The target is a molybdate transport system regulatory protein from Bacteroidota, possibly just one domain of it.

Target sequence: MKKSTVKLKSKLWIEINGIKCFGPGPCTLLELIEETGSISQAAKKMNMSYKKAWEIVSRLNDVTGHQFVLSNTGGEHGGGSHISDKAKEMIRNYQHLQERLQGFLEREEGFIDI

Starting minibinder: MKEFKKALREAYKFQKKHMKDINDGFEEYTEEEFVKFLKKAAKQGGSYYYFLKDYIDFMLDKLFEKHPDSEELKKGEKLFKKLLKKVKEEEEKQ

Folding the sequences together gives this model.
């Protein structure tokens, strides 16, 4: 007997004052900015246009009133971009909520009996 | 920010000339729209110099991938190095 395998999937995003501003794309972008030190390198890794990357950051800043990406003009090894503490907090909270949501869905997969 | 805006206008001309090879998202932007957008982004990022350098490096990297030995691109690279130096000096005086 072949049994169907049921997987429950979801998309989680955050709206602030009705404006969609955070989800898987923005989360990955911010993580890559922190990892690479560069918005352009992060955009390249995501195959995302430079304009789109900045639109994501700008929307977050505008809607929240916080700066999500900060730049340093330090010496040769200190220059570049990094994400703010607020951005790190948002990433942690989003990822935590996504993990809890996925865990709930996995526990409920037997509810769908085909 | 006189030097920053001058550098942005030069970047606009350069990317328009080569826009099919860059994929930067500004294909339909006028010069005024381009300058306005990037000026806002630079202000939000906290450094006009680093922001401009990041964009120019992105643009040139994309173009050199397709035309690694282009003399036109090498001339552009030299121009932008001069403009970036002026932007850095302008920012450091503030």
């Amino acid at each position: 007997m072949k049994k169907s395998t049921v997987k429950l999937k979801s998309k989680l995003w955050i709206e602030i004052n009705g404006i969609k501003c955070f989800g898987p794309g923005p989360c990955t972008l911010l993580e890559l900015i922190e990892e690479t030190g560069s918005i352009s390198q992060a955009a390249k890794k995501m195959n995302m246009s430079y304009k789109k990357a900045w639109e994501i950051v700008s929307r977050l800043n505008d809607v929240t009133g916080h700066q999500f990406v900060l730049s340093n003009t330090g010496g040769e090894h200190g220059g570049g971009s990094h994400i703010s503490d607020k951005a790190k907090e948002m990433i942690r909270n989003y990822q935590h909520l996504q993990e809890r949501l996925q865990g709930f869905l996995e526990r409920e997969e037997g509810f769908i009996d085909i | 920010m006189k030097e920053f805006k001058k550098a942005l206008r030069e970047a606009y001309k350069f990317q328009k000339k080569h826009m099919k090879d860059i994929n930067d998202g500004f294909e339909e932007y006028t010069e005024e729209e381009f300058v306005k957008f990037l000026k806002k982004a630079a202000k939000q990022g906290g450094s006009y110099y680093y922001f401009l350098k990041d964009y120019i490096d992105f643009m040139l990297d994309k173009l050199f991938e397709k035309h690694p030995d282009s003399e036109e691109l090498k001339k552009g690279e030299k121009l932008f190095k001069k403009l970036l130096k002026k932007v850095k000096e302008e920012e450091e005086k503030q």

All structures and binding effects described here are computed, and none was measured.

Trial 1 makes the replacement Y29R, and the predicted consequence is weakened binding. The binder's Tyr29 sits in a loop and rests against the target's Lys51. Arginine trades that flat ring for a positive charge near another positive charge, a likely reason why the variant cannot be placed reliably on the target.

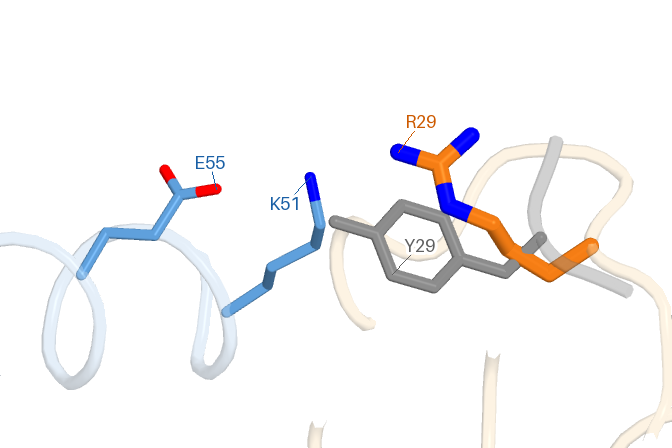
Y29R near the target's Lys51 and Glu55, with the old side chain in gray, the new one in orange and target residues in blue. Here and below, any dashes link polar atoms that lie close in one sampled model; only those that persist from model to model count as bonds in the text.

Trial 2 tests N23H/D61Q, and the computed verdict is destabilizing for binding. The binder's loop residue Asn23 only grazes the target's Ser49, as does Asp61, in helix 3, the target's Gln41. The variant has no dependable bound structure, and such faint contacts do not explain why.

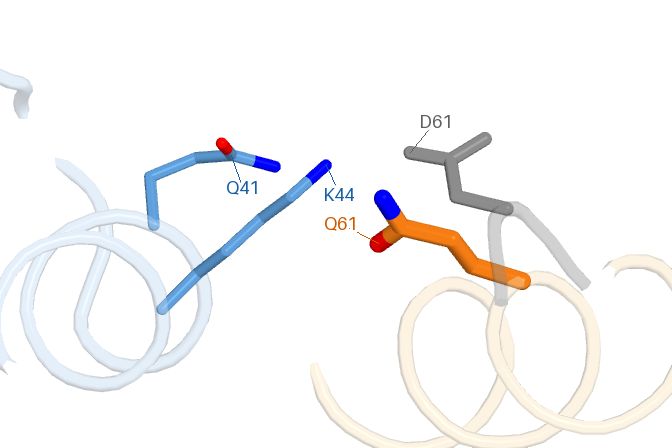
D61Q beside the target's Gln41 and Lys44.

Trial 3 is F37L: a worse binder, by prediction. Phe37, in the binder's helix 2, lies against the target's Trp54 and Glu55. With leucine the binding mode becomes uncertain, suggesting that this patch needs the breadth of an aromatic ring as well as hydrophobicity.

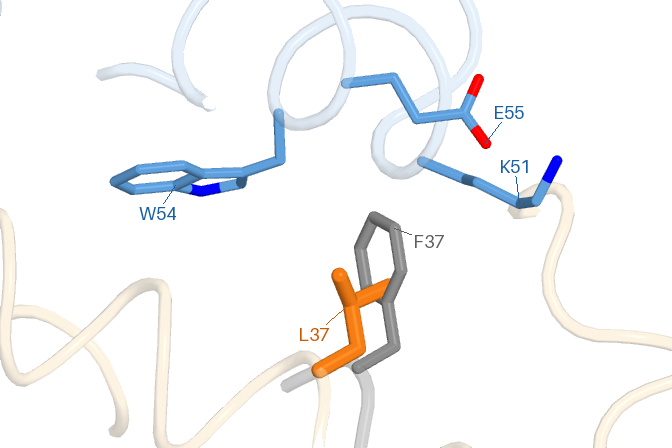
F37L with the target's Lys51, Trp54 and Glu55.

In trial 4, F37A/E91K is expected to lower affinity sharply. Alanine removes the ring that covered the target's Trp54, and no convincing complex emerges. The binder's Glu91, in helix 4, had no lasting target contact, so the lost ring is the likelier cause, though the two are not separated.

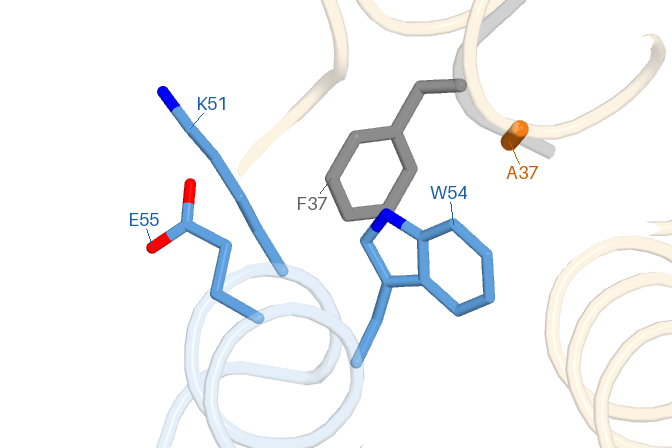
F37A facing the target's Lys51, Trp54 and Glu55.

The Y55N variant of trial 5 is predicted to bind the target worse. Tyr55, in the binder's helix 3, leans on the target's Tyr50. Small, polar asparagine offers little surface to an aromatic partner, which may be why the docking turns unreliable.

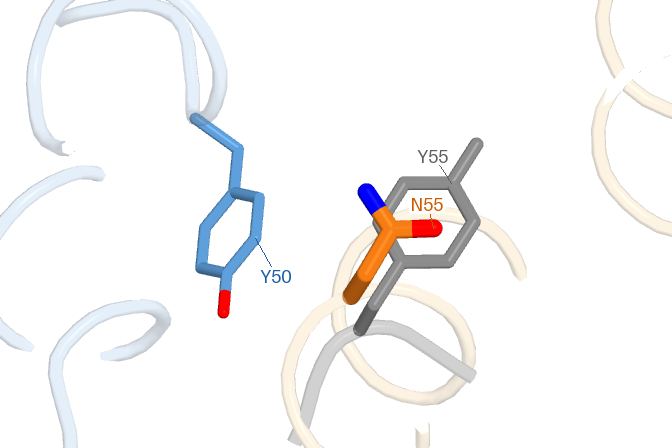
Y55N next to the target's Tyr50.

In trial 6, it would seem that F37V/Y55R leaves predicted affinity far lower. The binder gives up its Phe37 ring against the target's Trp54 and its Tyr55 ring against the target's Tyr50, and finds no clear way to sit. Either loss could contribute.

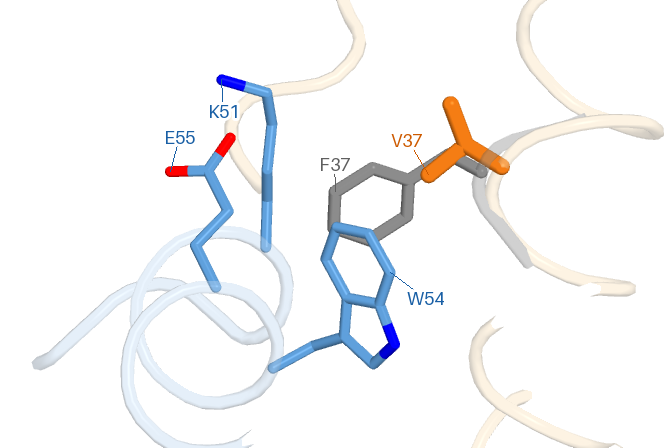
F37V with the target's Lys51, Trp54 and Glu55.

Trial 7 brings Y50N, with roughly preserved binding as the predicted consequence. The binder's own Tyr50, in helix 3, merely brushes the target's Ser71, Asn72 and Gly80. Asparagine nestles against Ser71 and Gly79 and hydrogen-bonds to the Asn72 backbone. The ring appears dispensable here, but the new contacts bring no clear gain, and the starting design remains the incumbent.

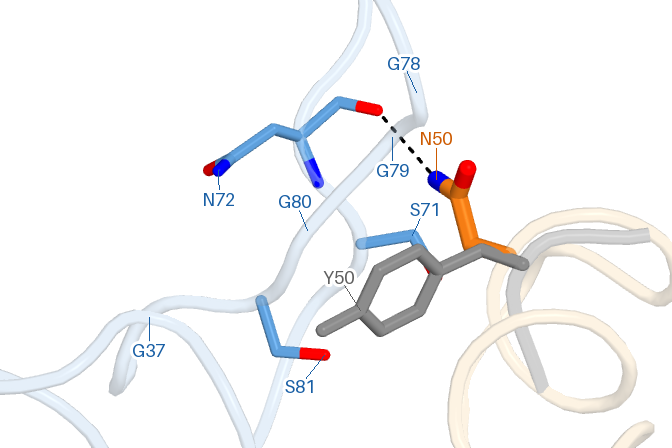
Y50N among target residues including Ser71, Asn72, Gly79 and Gly80.

For Y49E in trial 8, the computed verdict is stabilizing for binding. Neither side chain at this helix 3 position keeps steady contact with the target. Elsewhere, the binder's Asp24 gains a backbone hydrogen bond with the target's Tyr50, Lys40 bonds to the target's Ser58, and Phe58 meets the target's Lys44, which loses its salt bridge to Glu65. The benefit looks indirect, perhaps a small change in seating. This variant becomes the incumbent.

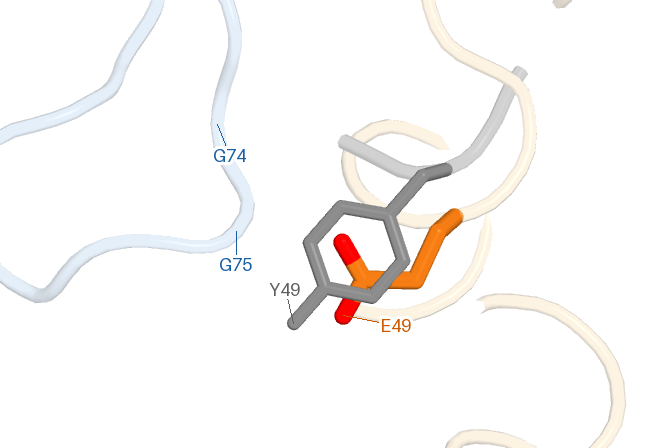
Y49E near the target's Gly74 and Gly75.

Trial 9 is G25N: a much worse binder, by prediction. The binder's loop residue Gly25 skims the target's Ser49 and Lys51, and asparagine is similarly loose beside Asn47 and Ser49. More tellingly, neighbouring Asp24 loses its backbone hydrogen bonds to the target's Tyr50 and Lys51, and Phe37 leaves the target's Glu55. Gains along helix 3 do not compensate. Glycine may allow the loop shape that this backbone pairing requires.

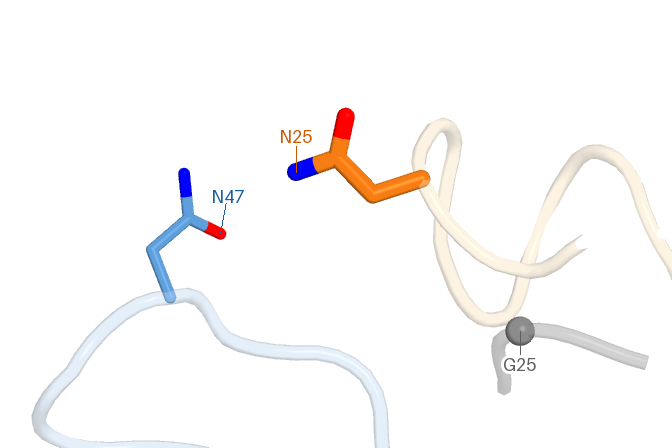
G25N near the target's Asn47, with the old binder laid onto the new pose.

In trial 10, A41K is expected to reduce affinity greatly. Ala41, in the binder's helix 2, sets its methyl group against the target's Trp54. A long, charged lysine probably cannot fit there, and the variant lacks a trustworthy bound arrangement.

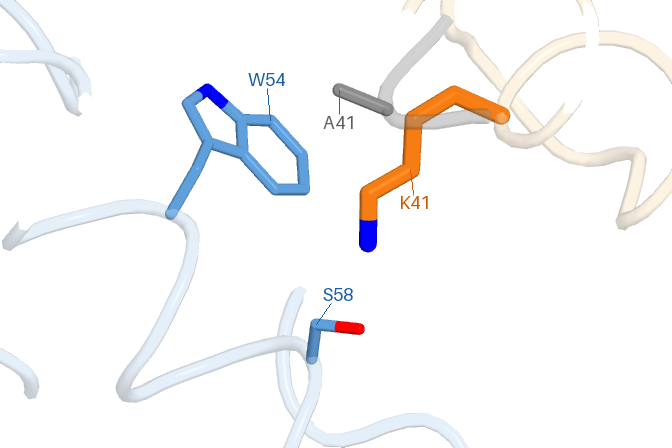
A41K by the target's Trp54 and Ser58, with the variant laid onto the earlier design's pose.

The F51I/F58L variant of trial 11 is predicted to bind better. Both positions lie in the binder's helix 3. Ile51 keeps the contact with the target's Trp54 but gives up Tyr50, while Leu58 keeps the target's Ser40 and Tyr50 and releases Lys44 and Ser49. The binder's Tyr50 now touches and hydrogen-bonds to the target's Ser81, and Glu65 takes over from Asp61 in the salt bridge to the target's Lys44. Smaller hydrophobic side chains may let the helix settle more comfortably, though neither can be credited alone. Both enter the incumbent.

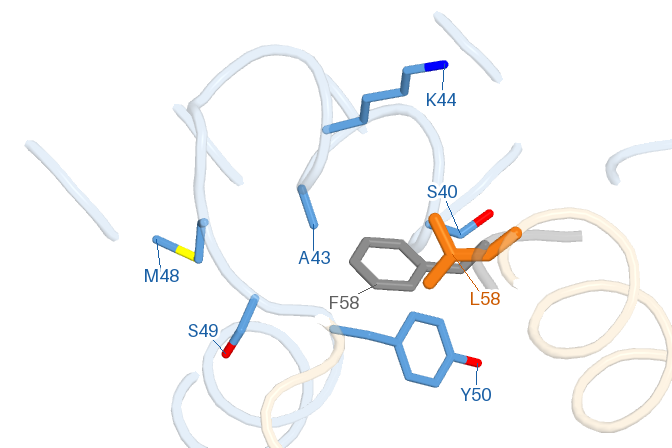
F58L among target residues including Ser40, Lys44, Ser49 and Tyr50.

In trial 12, it would seem that F26L/A41G leaves predicted affinity lower. In the binder's loop, Leu26 still rests on the target's Lys51 as phenylalanine did, but Gly41 hardly reaches the target's Trp54, and Phe37 slips off the target's Glu55. New hydrogen bonds to the target's Thr73 and Gly74 do not make up the difference. Glycine removes a packing methyl and tends to loosen helices, so it is a plausible but unproven culprit.

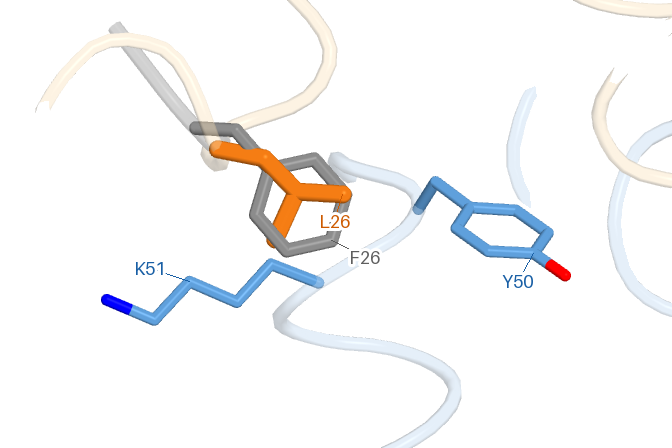
F26L beside the target's Tyr50 and Lys51.

Trial 13 makes F37I/Y50R, and the predicted consequence is greatly weakened binding. The incumbent's Phe37 spans the target's Lys51, Trp54 and Glu55, while its Tyr50 lies on the target's Ser71, Gly80 and Ser81 and hydrogen-bonds to Ser81 and the Ile39 backbone. With both replaced, no credible pose is found. This fits the earlier losses at position 37, leaving arginine's share unknown.

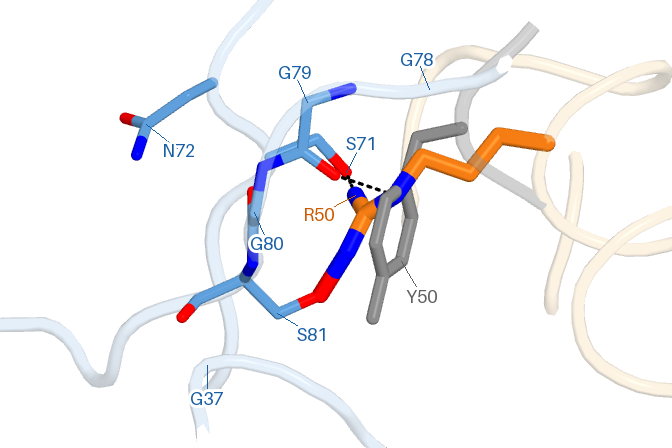
Y50R among target residues including Ser71, Gly80 and Ser81.

For D24P/K40E in trial 14, the computed verdict is strongly destabilizing for binding. Proline has no backbone NH and constrains the loop, and the binder's backbone pairing with the target's Tyr50 and Lys51 disappears. In helix 2, Lys40 lightly touched the target's Ser58 and Asp62, whereas glutamate makes no steady contact and may be repelled by Asp62. Contacts shift widely, with Phe26 leaving the target's Lys51 and Gly45 losing its backbone bond to the target's Ser71. Either replacement could be responsible.

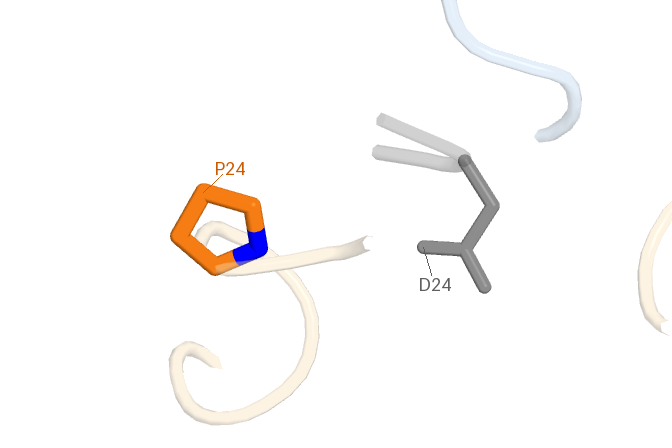
D24P with the old binder laid onto the new pose, and no target residue close enough to draw.

Trial 15 is Q44Y: a worse binder, by prediction. Gln44, in the binder's helix 2, touches and hydrogen-bonds to the target's Ser58. Tyrosine still touches Ser58, reaches Asn61 and moves the hydrogen bond to Asp62. These contacts do not obviously explain the decline, though flexible glutamine may suit this polar surface better than a rigid ring.

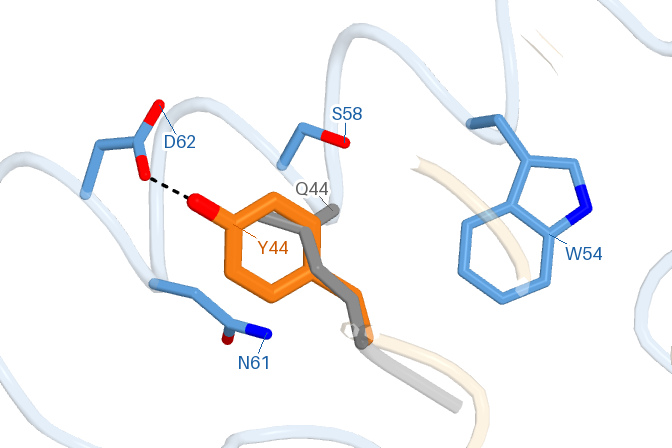
Q44Y with the target's Trp54, Ser58, Asn61 and Asp62.

In trial 16, G45L is expected to raise affinity. Gly45, in the binder's helix 2, offered only a backbone hydrogen bond to the target's Ser71. Leucine gives that up but fits against Trp54, Val69, Leu70 and Ser71, apparently filling a largely hydrophobic space that glycine left empty. The binder's Asp54 also gains a backbone bond to the target's Ser40, while its Tyr50 leaves Ser71. Leu45 joins the incumbent.

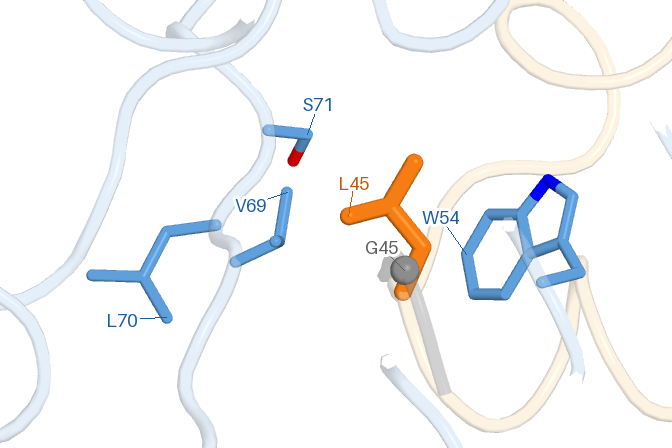
G45L with the target's Trp54, Val69, Leu70 and Ser71.

The A41T variant of trial 17 is predicted to bind worse. Threonine touches the target's Trp54 just as alanine does, so the contacts alone give no reason. Its branched, polar side chain may crowd the ring or suit the helix less well. Taken with the lysine and glycine variants, this suggests alanine is about the right size.

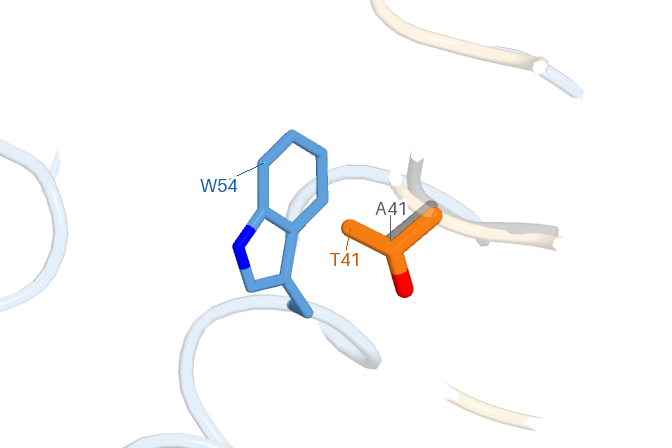
A41T against the target's Trp54.

In trial 18, it would seem that N23G/Y50E leaves predicted affinity higher. The binder's Asn23 grazed the target's Asn47, Ser49 and Tyr50, and glycine brushes only Ser49. Glu50 gives up tyrosine's bonds to the target's Ile39 and Ser81, instead lying against Gly80 and hydrogen-bonding to its backbone. Leu45 recovers the backbone bond with the target's Ser71 and Gln44 reaches the target's Asn61, although Leu38 leaves the target's Tyr50. A freer binder loop or a carboxylate suited to backbone NH groups could each help, and both replacements are kept.

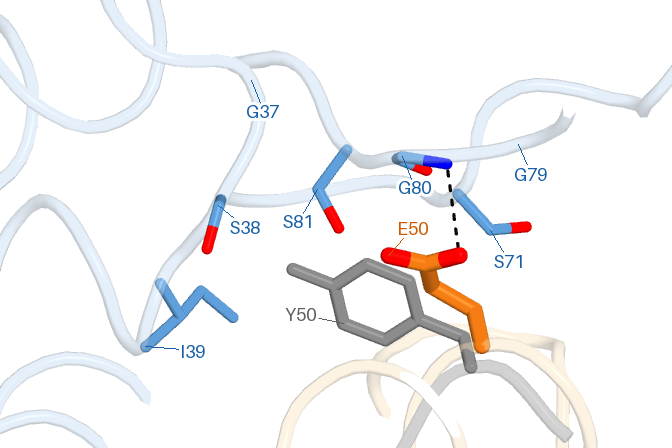
Y50E among target residues including Ile39, Ser71, Gly80 and Ser81.

The best design overall therefore carries N23G/G45L/Y49E/Y50E/F51I/F58L. It has a confidently modelled interface and is predicted to bind far better than the start.

Final sequence: MKEFKKALREAYKFQKKHMKDIGDGFEEYTEEEFVKFLKKAAKQLGSYEEILKDYIDLMLDKLFEKHPDSEELKKGEKLFKKLLKKVKEEEEKQ

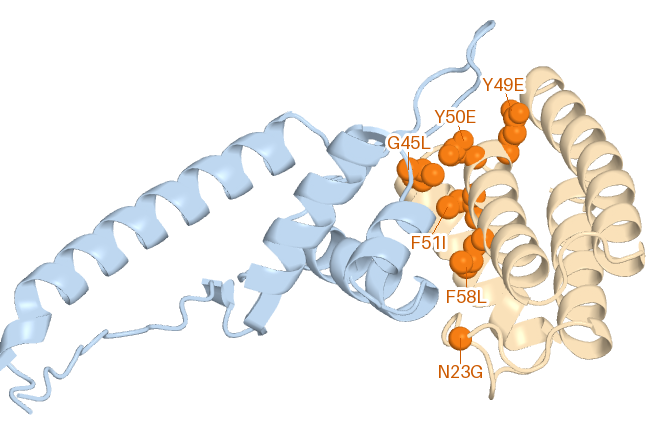
The final complex, with the target in pale blue, the binder in pale orange and side chains that differ from the start as orange spheres.

The predictions favor a binder that surrounds the target's Trp54 with well-sized hydrophobic groups: aromatic Phe37, small Ala41, Ile51, and Leu45 extending to the target's Val69 and Leu70. On the target's Tyr50, they favor the ring of Tyr55, with leucine sufficient at position 58. At the target's Lys51, they favor Tyr29, a hydrophobic residue at 26, and a loop that keeps Gly25 and the backbone pairing of Asp24.

Polar partners complete the modelled interface. The binder's Lys40 and Gln44 meet the target's Ser58 and Asp62, Asp54 bonds to the target's Ser38, Ser40 and Tyr50, Glu50 to the target's Gly80, Asp61 to the target's Gln41, and Glu65 pairs with the target's Lys44. Glutamate is also favored at binder position 49, despite having no steady contact.

The predictions argue against giving up the rings at binder positions 29, 37 and 55, enlarging Ala41 or Gly25, putting tyrosine at 44, and combining proline at 24 with a charge reversal at 40.